Tuning an antibody against an LprI family lysozyme inhibitor

The target, a lysozyme inhibitor LprI family protein from Pleomorphomonadaceae: MTVCRRVVFSVLALTMATLSPAAGRAADPSFDCDRPKGEIETLICGDDELAALDVELAKAFAGALARSAANNVQDLRSSQDDWVKARNACRQADDKRGCAIDAYRKRLGEI

The starting antibody Fv: VH: EVQLVESGGGLVQPGGSLRLSCAASGFTGSFSIMSWVRQAPGKGLEWVASIIPEEGTADYADSVKGRFTISADTSKNTAYLQMNSLRAEDTAVYYCARTHLFHLLIDLWGQGTLVTVSS VL: DIQMTQSPSSLSASVGDRVTITCRASQDINKYLAWYQQKPGKAPKLLIYSTDNLNSGVPSRFSGSGSGTDFTLTISSLQPEDFATYYCQQDNGRLFTFGQGTKVEIK

Predicted complex (target, then binder):
Amino acid sequence: MTVCRRVVFSVLALTMATLSPAAGRAADPSFDCDRPKGEIETLICGDDELAALDVELAKAFAGALARSAANNVQDLRSSQDDWVKARNACRQADDKRGCAIDAYRKRLGEI
Amino acid sequence: EVQLVESGGGLVQPGGSLRLSCAASGFTGSFSIMSWVRQAPGKGLEWVASIIPEEGTADYADSVKGRFTISADTSKNTAYLQMNSLRAEDTAVYYCARTHLFHLLIDLWGQGTLVTVSS
Amino acid sequence: DIQMTQSPSSLSASVGDRVTITCRASQDINKYLAWYQQKPGKAPKLLIYSTDNLNSGVPSRFSGSGSGTDFTLTISSLQPEDFATYYCQQDNGRLFTFGQGTKVEIK
């Protein structure tokens, strides 16, 4: 009986915690979260830190694209495509969130 | 649901000017490339200009360099095409288009606005 | 500037036919080629991006192939709703060039 009371309070506390933040809207990622493309995009849409990293990377990529010669952006674009594949491969990791965070931080250091 | 709505088309004499607007609604808060693509009556699609709004970097087709200027106001989610020294060959439907930056593909088109350059 | 040349300029076909449209770039564009469908009085619609990736909601009868300078759009079994004009486009993120279009008409 004591264990049931403790579980009930824990469930209520978790429910209240899950209702608190609207931070996902303030840190919406660079892609449409109504139609996420796969498991990792779904994870990003539900995680404020990942969404903020995605926005930061989108900003850095826009800057890199702007610094590129207009007729020679294929290497930048190809490296970004390869990076997106590597990020999405985090679906195979035991710690998918940690894998994705590391992927974003590594990419931000490269561009 | 992101939508693009063009405006500012109309009839103008050769040598005249027009300013087109492209208002975007439902922005997701990410950087985009905004483009203008035109289609002359009975002809194909021709890219005109693009801008990276947060960077201000603009690129132009050779056929319009020096005459057209693309700009963006990120606070209004609006891109503009200032068209000067208009010629008969500039007569076309002008489409606004968006490339979602992270996906690097045109994923959204406006309905088009008609520009007619005629005496 | 990169030139994009489509072939043929037009074709007539029957429902159920296999249709092939080609696009040639004047220089190597890697895989960064898109295909669009346009019906009269409407804006273009993205079909395929990066050579062979189908856009969401596009029927599986559409496919793309190629690399470098030579690209192909295939419709495996033409349907009545597929009568339209098709455009290829090189898309490098800064500069964009369209092919002249291929009109697919009902025989």

The site covers a mainly helical stretch of the target from Asp54 to Lys85, including a loop from Ser68 to Asn71, and a separate loop from Asp28 to Lys37. Antibody residues are marked HC (heavy chain) or LC (light chain) and numbered sequentially along each chain; unmarked residues are the target's. Each round mutates the parent, the best design so far. Nothing is measured in a lab, so structures and outcomes alike are computed predictions.

1. HC L101V shortens a CDR-H3 leucine resting on Ala58, Phe61 and Ala62, while LC G93T replaces a CDR-L3 glycine that grazes Leu65. True or false: variant and parent are predicted to bind about equally? False; the variant is predicted to bind better and becomes the parent. HC Val101 keeps the leucine's partners and adds Leu65, LC Thr93 meets Asn71, and HC His100 gains a hydrogen bond to Ser30. Hydrogen bonds from LC Asp28 to Gln74 and LC Arg94 to Ala66 disappear. Compact, branched side chains may fit these spots better, though neither mutation is tested alone.

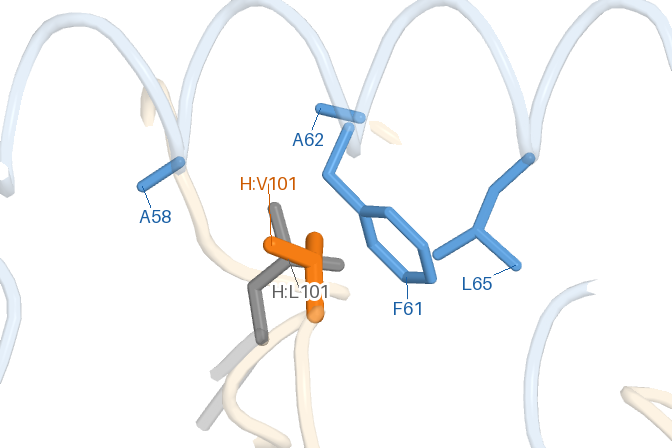
HC L101V beside Ala58, Phe61, Ala62 and Leu65, with the old side chain gray, the new one orange and target residues blue. Only one of the repeated predictions is pictured each time, with dashes for its possible hydrogen bonds; the description keeps to bonds found in a majority of the models.

2. HC L105T changes a CDR-H3 leucine with no lasting target contact. Is it worth making if the goal is tighter binding? Probably not; predicted binding looks unchanged, and the parent stays. The threonine does not engage the target either, which probably explains the tie. A hydrogen bond appears between LC Tyr49 and Lys37, without evident benefit.

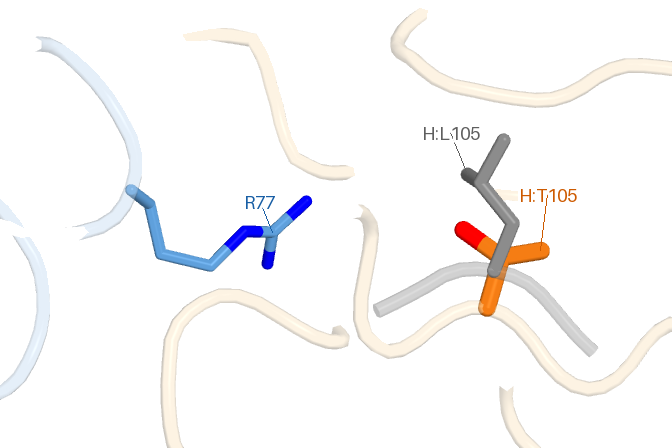
HC L105T, shown with Arg77.

3. HC H100S/L104W comes with LC T93Y. In the parent, HC His100 hydrogen-bonds to Ser30 and lies against Ser30 and Phe31, HC Leu104 rests on Arg77, and LC Thr93 meets Asn71. Is this set likely to harm binding? Yes, the predicted loss is large, and the set is discarded. HC Ser100 lets go of the target. HC Trp104 spreads over Phe61, Leu65 and Arg77, and LC Tyr93 adds a hydrogen bond to Gln74, but HC Val101 leaves Ala58 and Leu65. The bulky rings may gain their contacts by displacing a neighbor, although the blame cannot be divided.

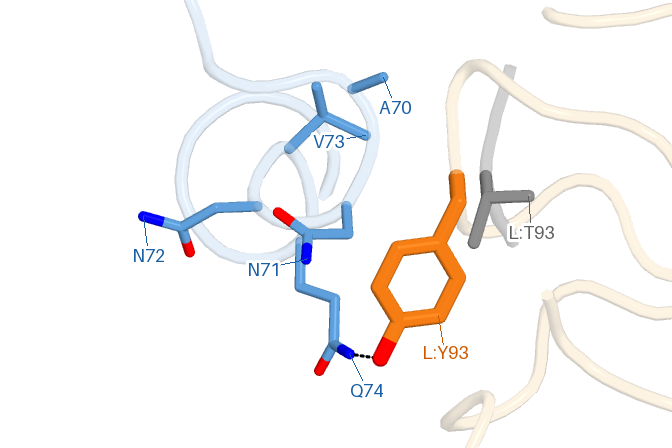
LC T93Y with the target stretch from Ala70 to Gln74.

4. Assume HC H103L and LC Y32E/L95Q are introduced. HC His103 hydrogen-bonds to Arg77 through its backbone, LC Tyr32 in CDR-L1 lies on Arg77 and hydrogen-bonds to Asp81, and LC Leu95 touches Ala70. Is binding predicted to drop? Yes, it is, so the parent stays. HC Leu103 and LC Gln95 keep the old contacts, while HC Val101 loses Leu65. LC Glu32 forms a salt bridge with Arg77 but also puts a negative charge beside Asp81. Repulsion in place of a hydrogen bond is a plausible cause: a new charge has to suit all its neighbors.

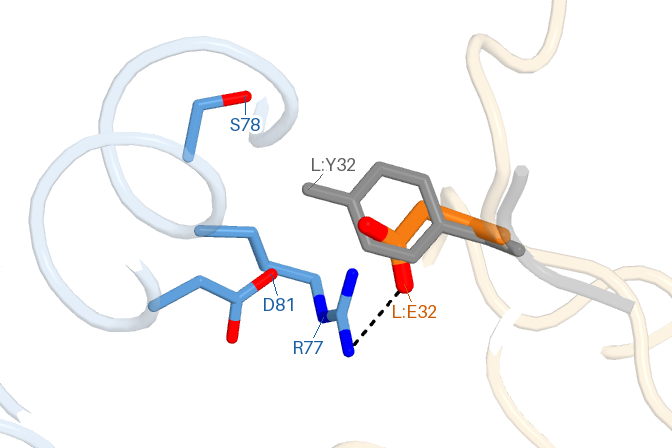
LC Y32E near Arg77, Ser78 and Asp81.

5. HC T57R/D59P alters CDR-H2, where HC Thr57 sits on Ala66 and HC Asp59 brushes Ala70. With it, LC N92G replaces an asparagine whose backbone bonds to Gln74. Would skipping this variant mean missing a better binder? No; predicted binding declines, and it is dropped. Neither new HC residue holds the target, and LC Gly92 only skims it. Elsewhere, contacts with Ala62 and Gln74 appear while others with Ser30 and Leu65 go. Proline restricts a backbone and glycine loosens it, so altered loop shapes may contribute, along with the lost packing on Ala66.

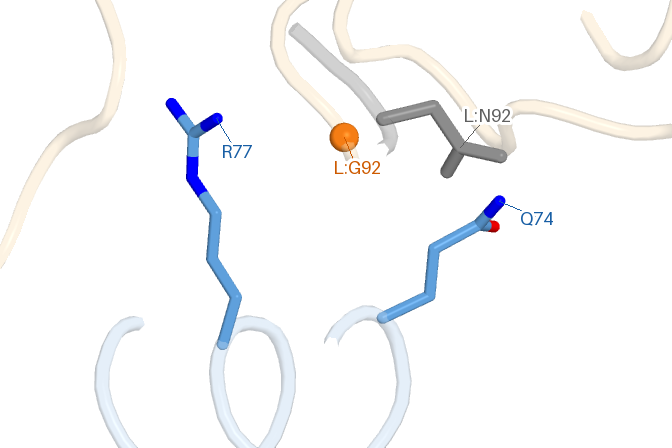
LC N92G beside Gln74 and Arg77.

6. HC H100Q replaces the histidine engaging Ser30 and Phe31, and LC L95V trims the leucine on Ala70. Does the pair compromise binding? No, predicted binding is intact but no better, so the parent stays. HC Gln100 just brushes Phe31, LC Val95 hardly reaches Ala70, and HC Val101 loses Leu65. The contacts do not explain the tie, but it suggests that losing the histidine's bonds is not enough to account for round 3.

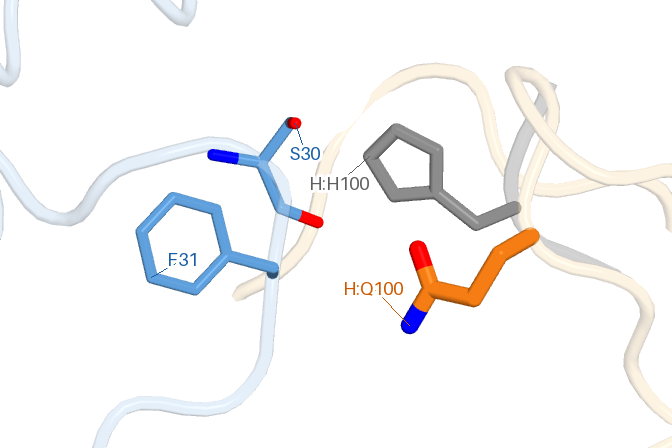
HC H100Q next to the target's Ser30 and Phe31.

7. HC S30G/E55T is combined with LC D91E. HC Ser30 has no stable contact, HC Glu55 lies along Ala62, Gly63 and Ala66, and LC Asp91 holds Arg77 by a salt bridge and a backbone hydrogen bond. Is it true that variant and parent should bind about equally? Yes, the predictions are about level, and nothing is carried forward. HC Gly30 stays clear of the target, and HC Thr55 keeps only Ala66. LC Glu91 retains the salt bridge, but the backbone bonds to Arg77 from this position and HC His103 vanish. These lost contacts seem dispensable in this combination.

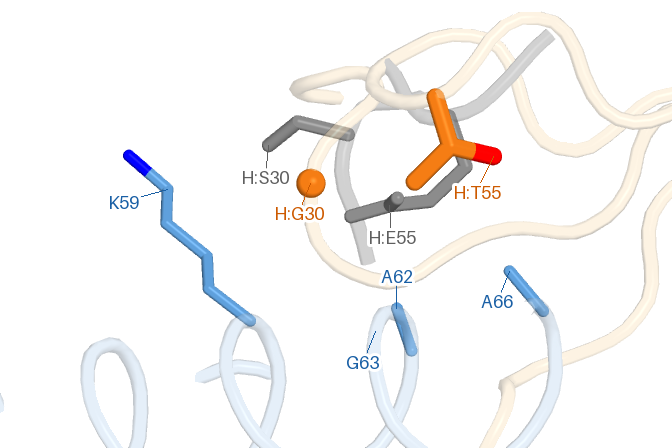
HC E55T and HC S30G, with Lys59, Ala62, Gly63 and Ala66.

8. LC R94F replaces a CDR-L3 arginine that hydrogen-bonds to the backbone of Leu65 and Ser68, rests on Ala70 and pairs with it backbone to backbone. Is this variant worth making for tighter binding? No, it is predicted to bind worse and is set aside. The phenylalanine only grazes Leu65, and the HC also loses packing on Leu65 and Ser30. Where a helix ends, backbone carbonyls are left free to accept hydrogen bonds. Arginine can supply them and a phenyl ring cannot, which likely explains the loss from this single mutation.

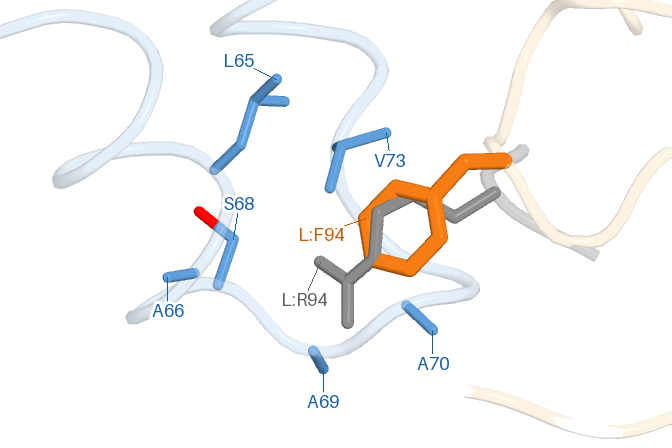
LC R94F with Leu65, Ala66, Ser68, Ala69, Ala70 and Val73.

9. HC F31Y/H100R comes with LC D91N. HC Phe31 in CDR-H1 touches Ala58, HC His100 engages the target's Ser30 and Phe31, and LC Asp91 has its salt bridge and backbone bond to Arg77. Is harm to binding likely? No, the set is predicted to help, and it becomes the parent. HC Tyr31 moves onto Val55 and Lys59. HC Arg100 keeps the histidine's packing and hydrogen-bonds to the backbone of Pro29 and Ser30. LC Asn91 gives up the salt bridge but keeps the backbone bond. Arginine's reach may suit the exposed backbone of that target loop, though the three mutations share the credit.

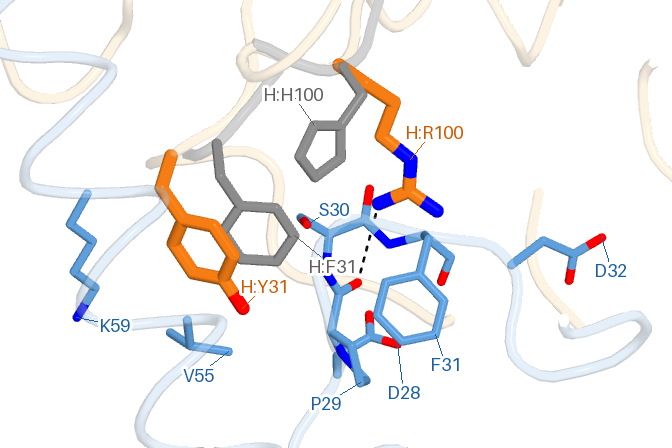
HC H100R and HC F31Y, with the target loop from Asp28 to Asp32, Val55 and Lys59.

10. Suppose LC S56Q replaces the CDR-L2 serine that touches Arg35 and hydrogen-bonds to its backbone. Is binding predicted to fall? No, it is predicted to stay level, and the parent is kept. The glutamine still lies against Arg35 but makes no hydrogen bond. That bond probably contributes little, as is common at an interface's edge, where water can take its place.

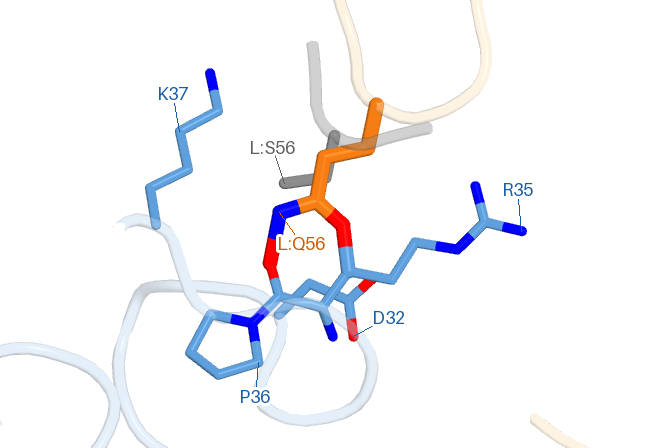
LC S56Q near Asp32, Arg35, Pro36 and Lys37.

11. HC I33F/I52L changes two isoleucines: HC Ile33 scarcely meets Leu65, while HC Ile52 sits against Leu65 and Ala66. Would leaving this pair out mean missing a better binder? No; predicted binding weakens, so it can go. HC Phe33 gains nothing from its size, HC Leu52 shifts to Ala62, and HC Leu104 loses a contact with Leu65. Both replacements are hydrophobic, so the likely trouble is shape, whether from the added ring or the relocated branch.

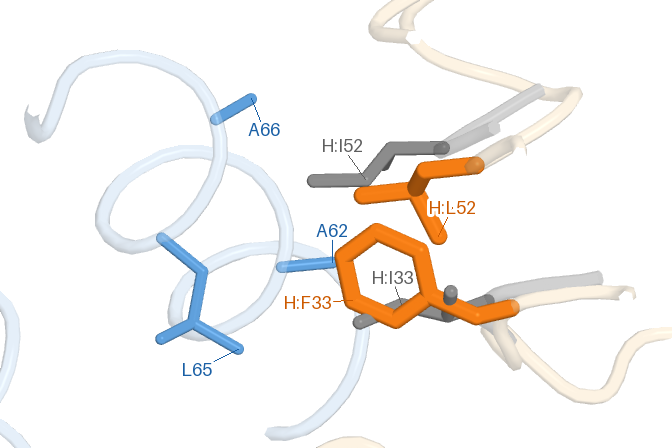
HC I52L and HC I33F beside Ala62, Leu65 and Ala66.

12. HC H103T replaces the CDR-H3 histidine whose backbone bonds to Arg77. Does it compromise binding? It does not; it strengthens predicted binding, and this variant is the new parent. The backbone bond persists, LC Tyr49 now lies against Lys37, and HC Val101 loses Leu65. The gain belongs to this one mutation, yet the contacts hardly explain it. A small, polar side chain may let the loop settle more comfortably.

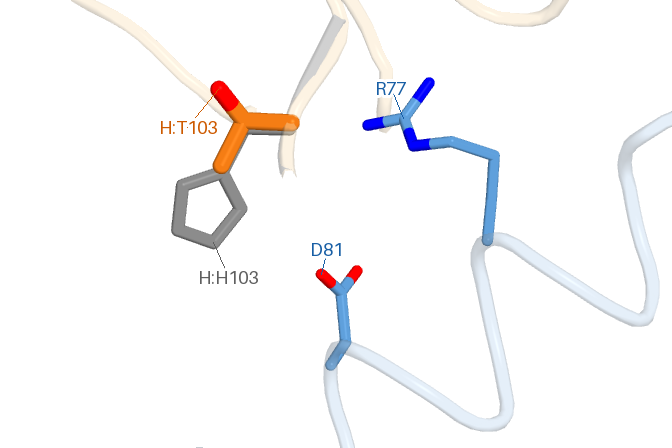
HC H103T with Arg77 and Asp81.

13. HC F102G/L104Y is joined by LC N92G. HC Phe102 nestles among Ser30, Leu57, Ala58, Phe61 and Gln80, HC Leu104 rests on Arg77, and LC Asn92 now only skims Val73, Gln74 and Arg77. True or false: predicted binding stays about the same? False; it is far worse, and the parent stands. HC Gly102 merely brushes Gln80, HC Tyr104 adds Leu65, and LC Gly92 remains marginal. The antibody shifts on the target, gaining contacts with Asp28, Ala58 and Ala62 and losing others with Lys37, Val55 and Leu65. Removing the well-surrounded ring is the likeliest cause, though each of the other two positions has also changed in an earlier losing variant.

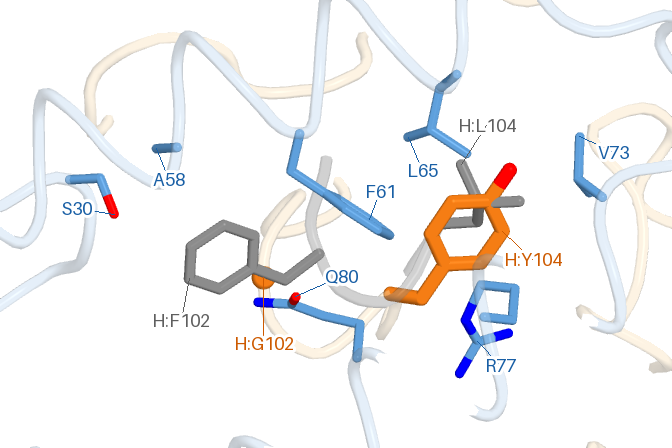
HC F102G and HC L104Y among Ser30, Ala58, Phe61, Leu65, Arg77 and Gln80.

14. HC E54L/T99V comes with LC N92Y. HC Glu54 grazes Lys59, HC Thr99 has no lasting contact, and LC Asn92 skims Val73, Gln74 and Arg77. Is this one worth making for tighter binding? Probably not; the prediction is about unchanged, so the parent stays. HC Leu54 settles on Lys59 and LC Tyr92 on Gln74, while HC Val99 stays out of contact. Hydrophobic groups laid against exposed, flexible polar side chains probably earn little.

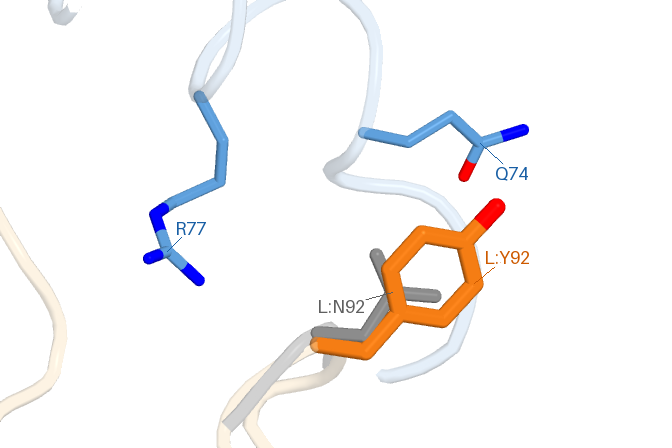
LC N92Y shown with Gln74 and Arg77.

15. HC T57V swaps the hydroxyl of the threonine on Ala66 for a methyl, and LC N92Y again replaces the asparagine skimming Val73, Gln74 and Arg77. Is the pair likely to harm binding? No, it is predicted to be neutral, and the parent is retained. HC Val57 keeps the Ala66 contact, suggesting that shape matters more here than the hydroxyl. LC Tyr92 again meets Gln74 without evident reward.

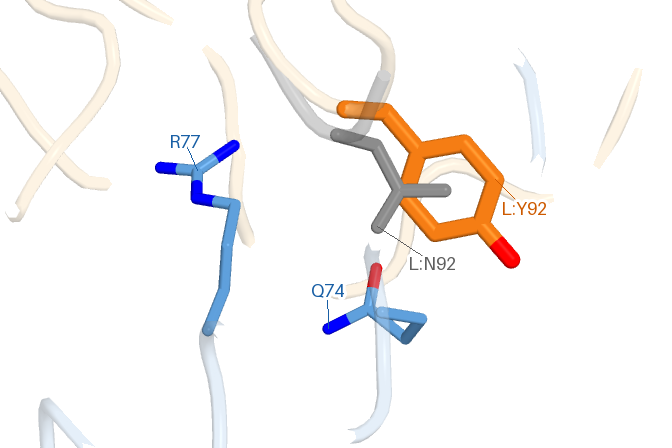
LC N92Y next to Gln74 and Arg77.

The best design comes from round 12 and carries HC F31Y/H100R/L101V/H103T and LC D91N/G93T. It is predicted to bind far better than the start, with a confidently modelled interface.

Its sequence: VH: EVQLVESGGGLVQPGGSLRLSCAASGFTGSYSIMSWVRQAPGKGLEWVASIIPEEGTADYADSVKGRFTISADTSKNTAYLQMNSLRAEDTAVYYCARTRVFTLLIDLWGQGTLVTVSS VL: DIQMTQSPSSLSASVGDRVTITCRASQDINKYLAWYQQKPGKAPKLLIYSTDNLNSGVPSRFSGSGSGTDFTLTISSLQPEDFATYYCQQNNTRLFTFGQGTKVEIK

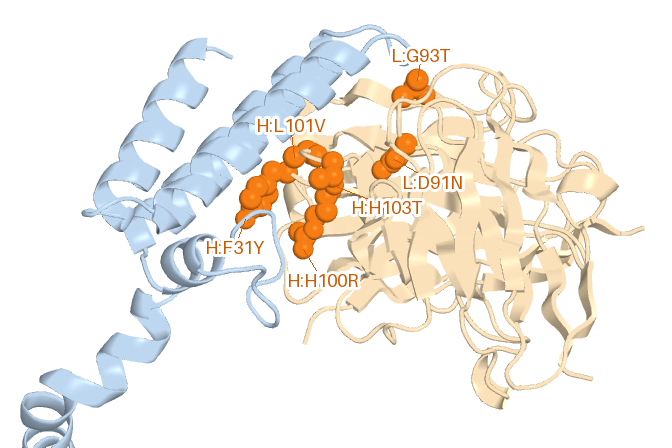
The whole final complex, with the target pale blue, the antibody pale orange and side chains that differ from the start as orange spheres.

The predictions favor a binder centered on CDR-H3, with an aromatic ring at HC 102 against Leu57, Ala58, Phe61 and Gln80. Around it they favor modest side chains: valine at HC 101, threonine at HC 103 and leucine at HC 104. On the helix near Leu65 and Ala66, they favor isoleucine at HC 52 and threonine or valine at HC 57.

At the target's loops, the predictions favor hydrogen bond donors that reach the backbone. Arginine at LC 94 has the clearest support. Arginine at HC 100, tyrosine at HC 31 and threonine at LC 93 are supported only as parts of improved combinations. Near Arg77 and Asp81, neutral hydrogen-bonding residues serve well, namely tyrosine at LC 32 and asparagine at LC 91, and a salt bridge to Arg77 appears unnecessary.

The predictions argue against phenylalanine at LC 94 and, on evidence from combined mutations, against glycine at HC 102 or LC 92, large rings at HC 104 and an acid facing Asp81. They show little to gain from the substitutions tried at HC 54, HC 105 and LC 56, and they favor a good fit at the center over extra contacts at the edge.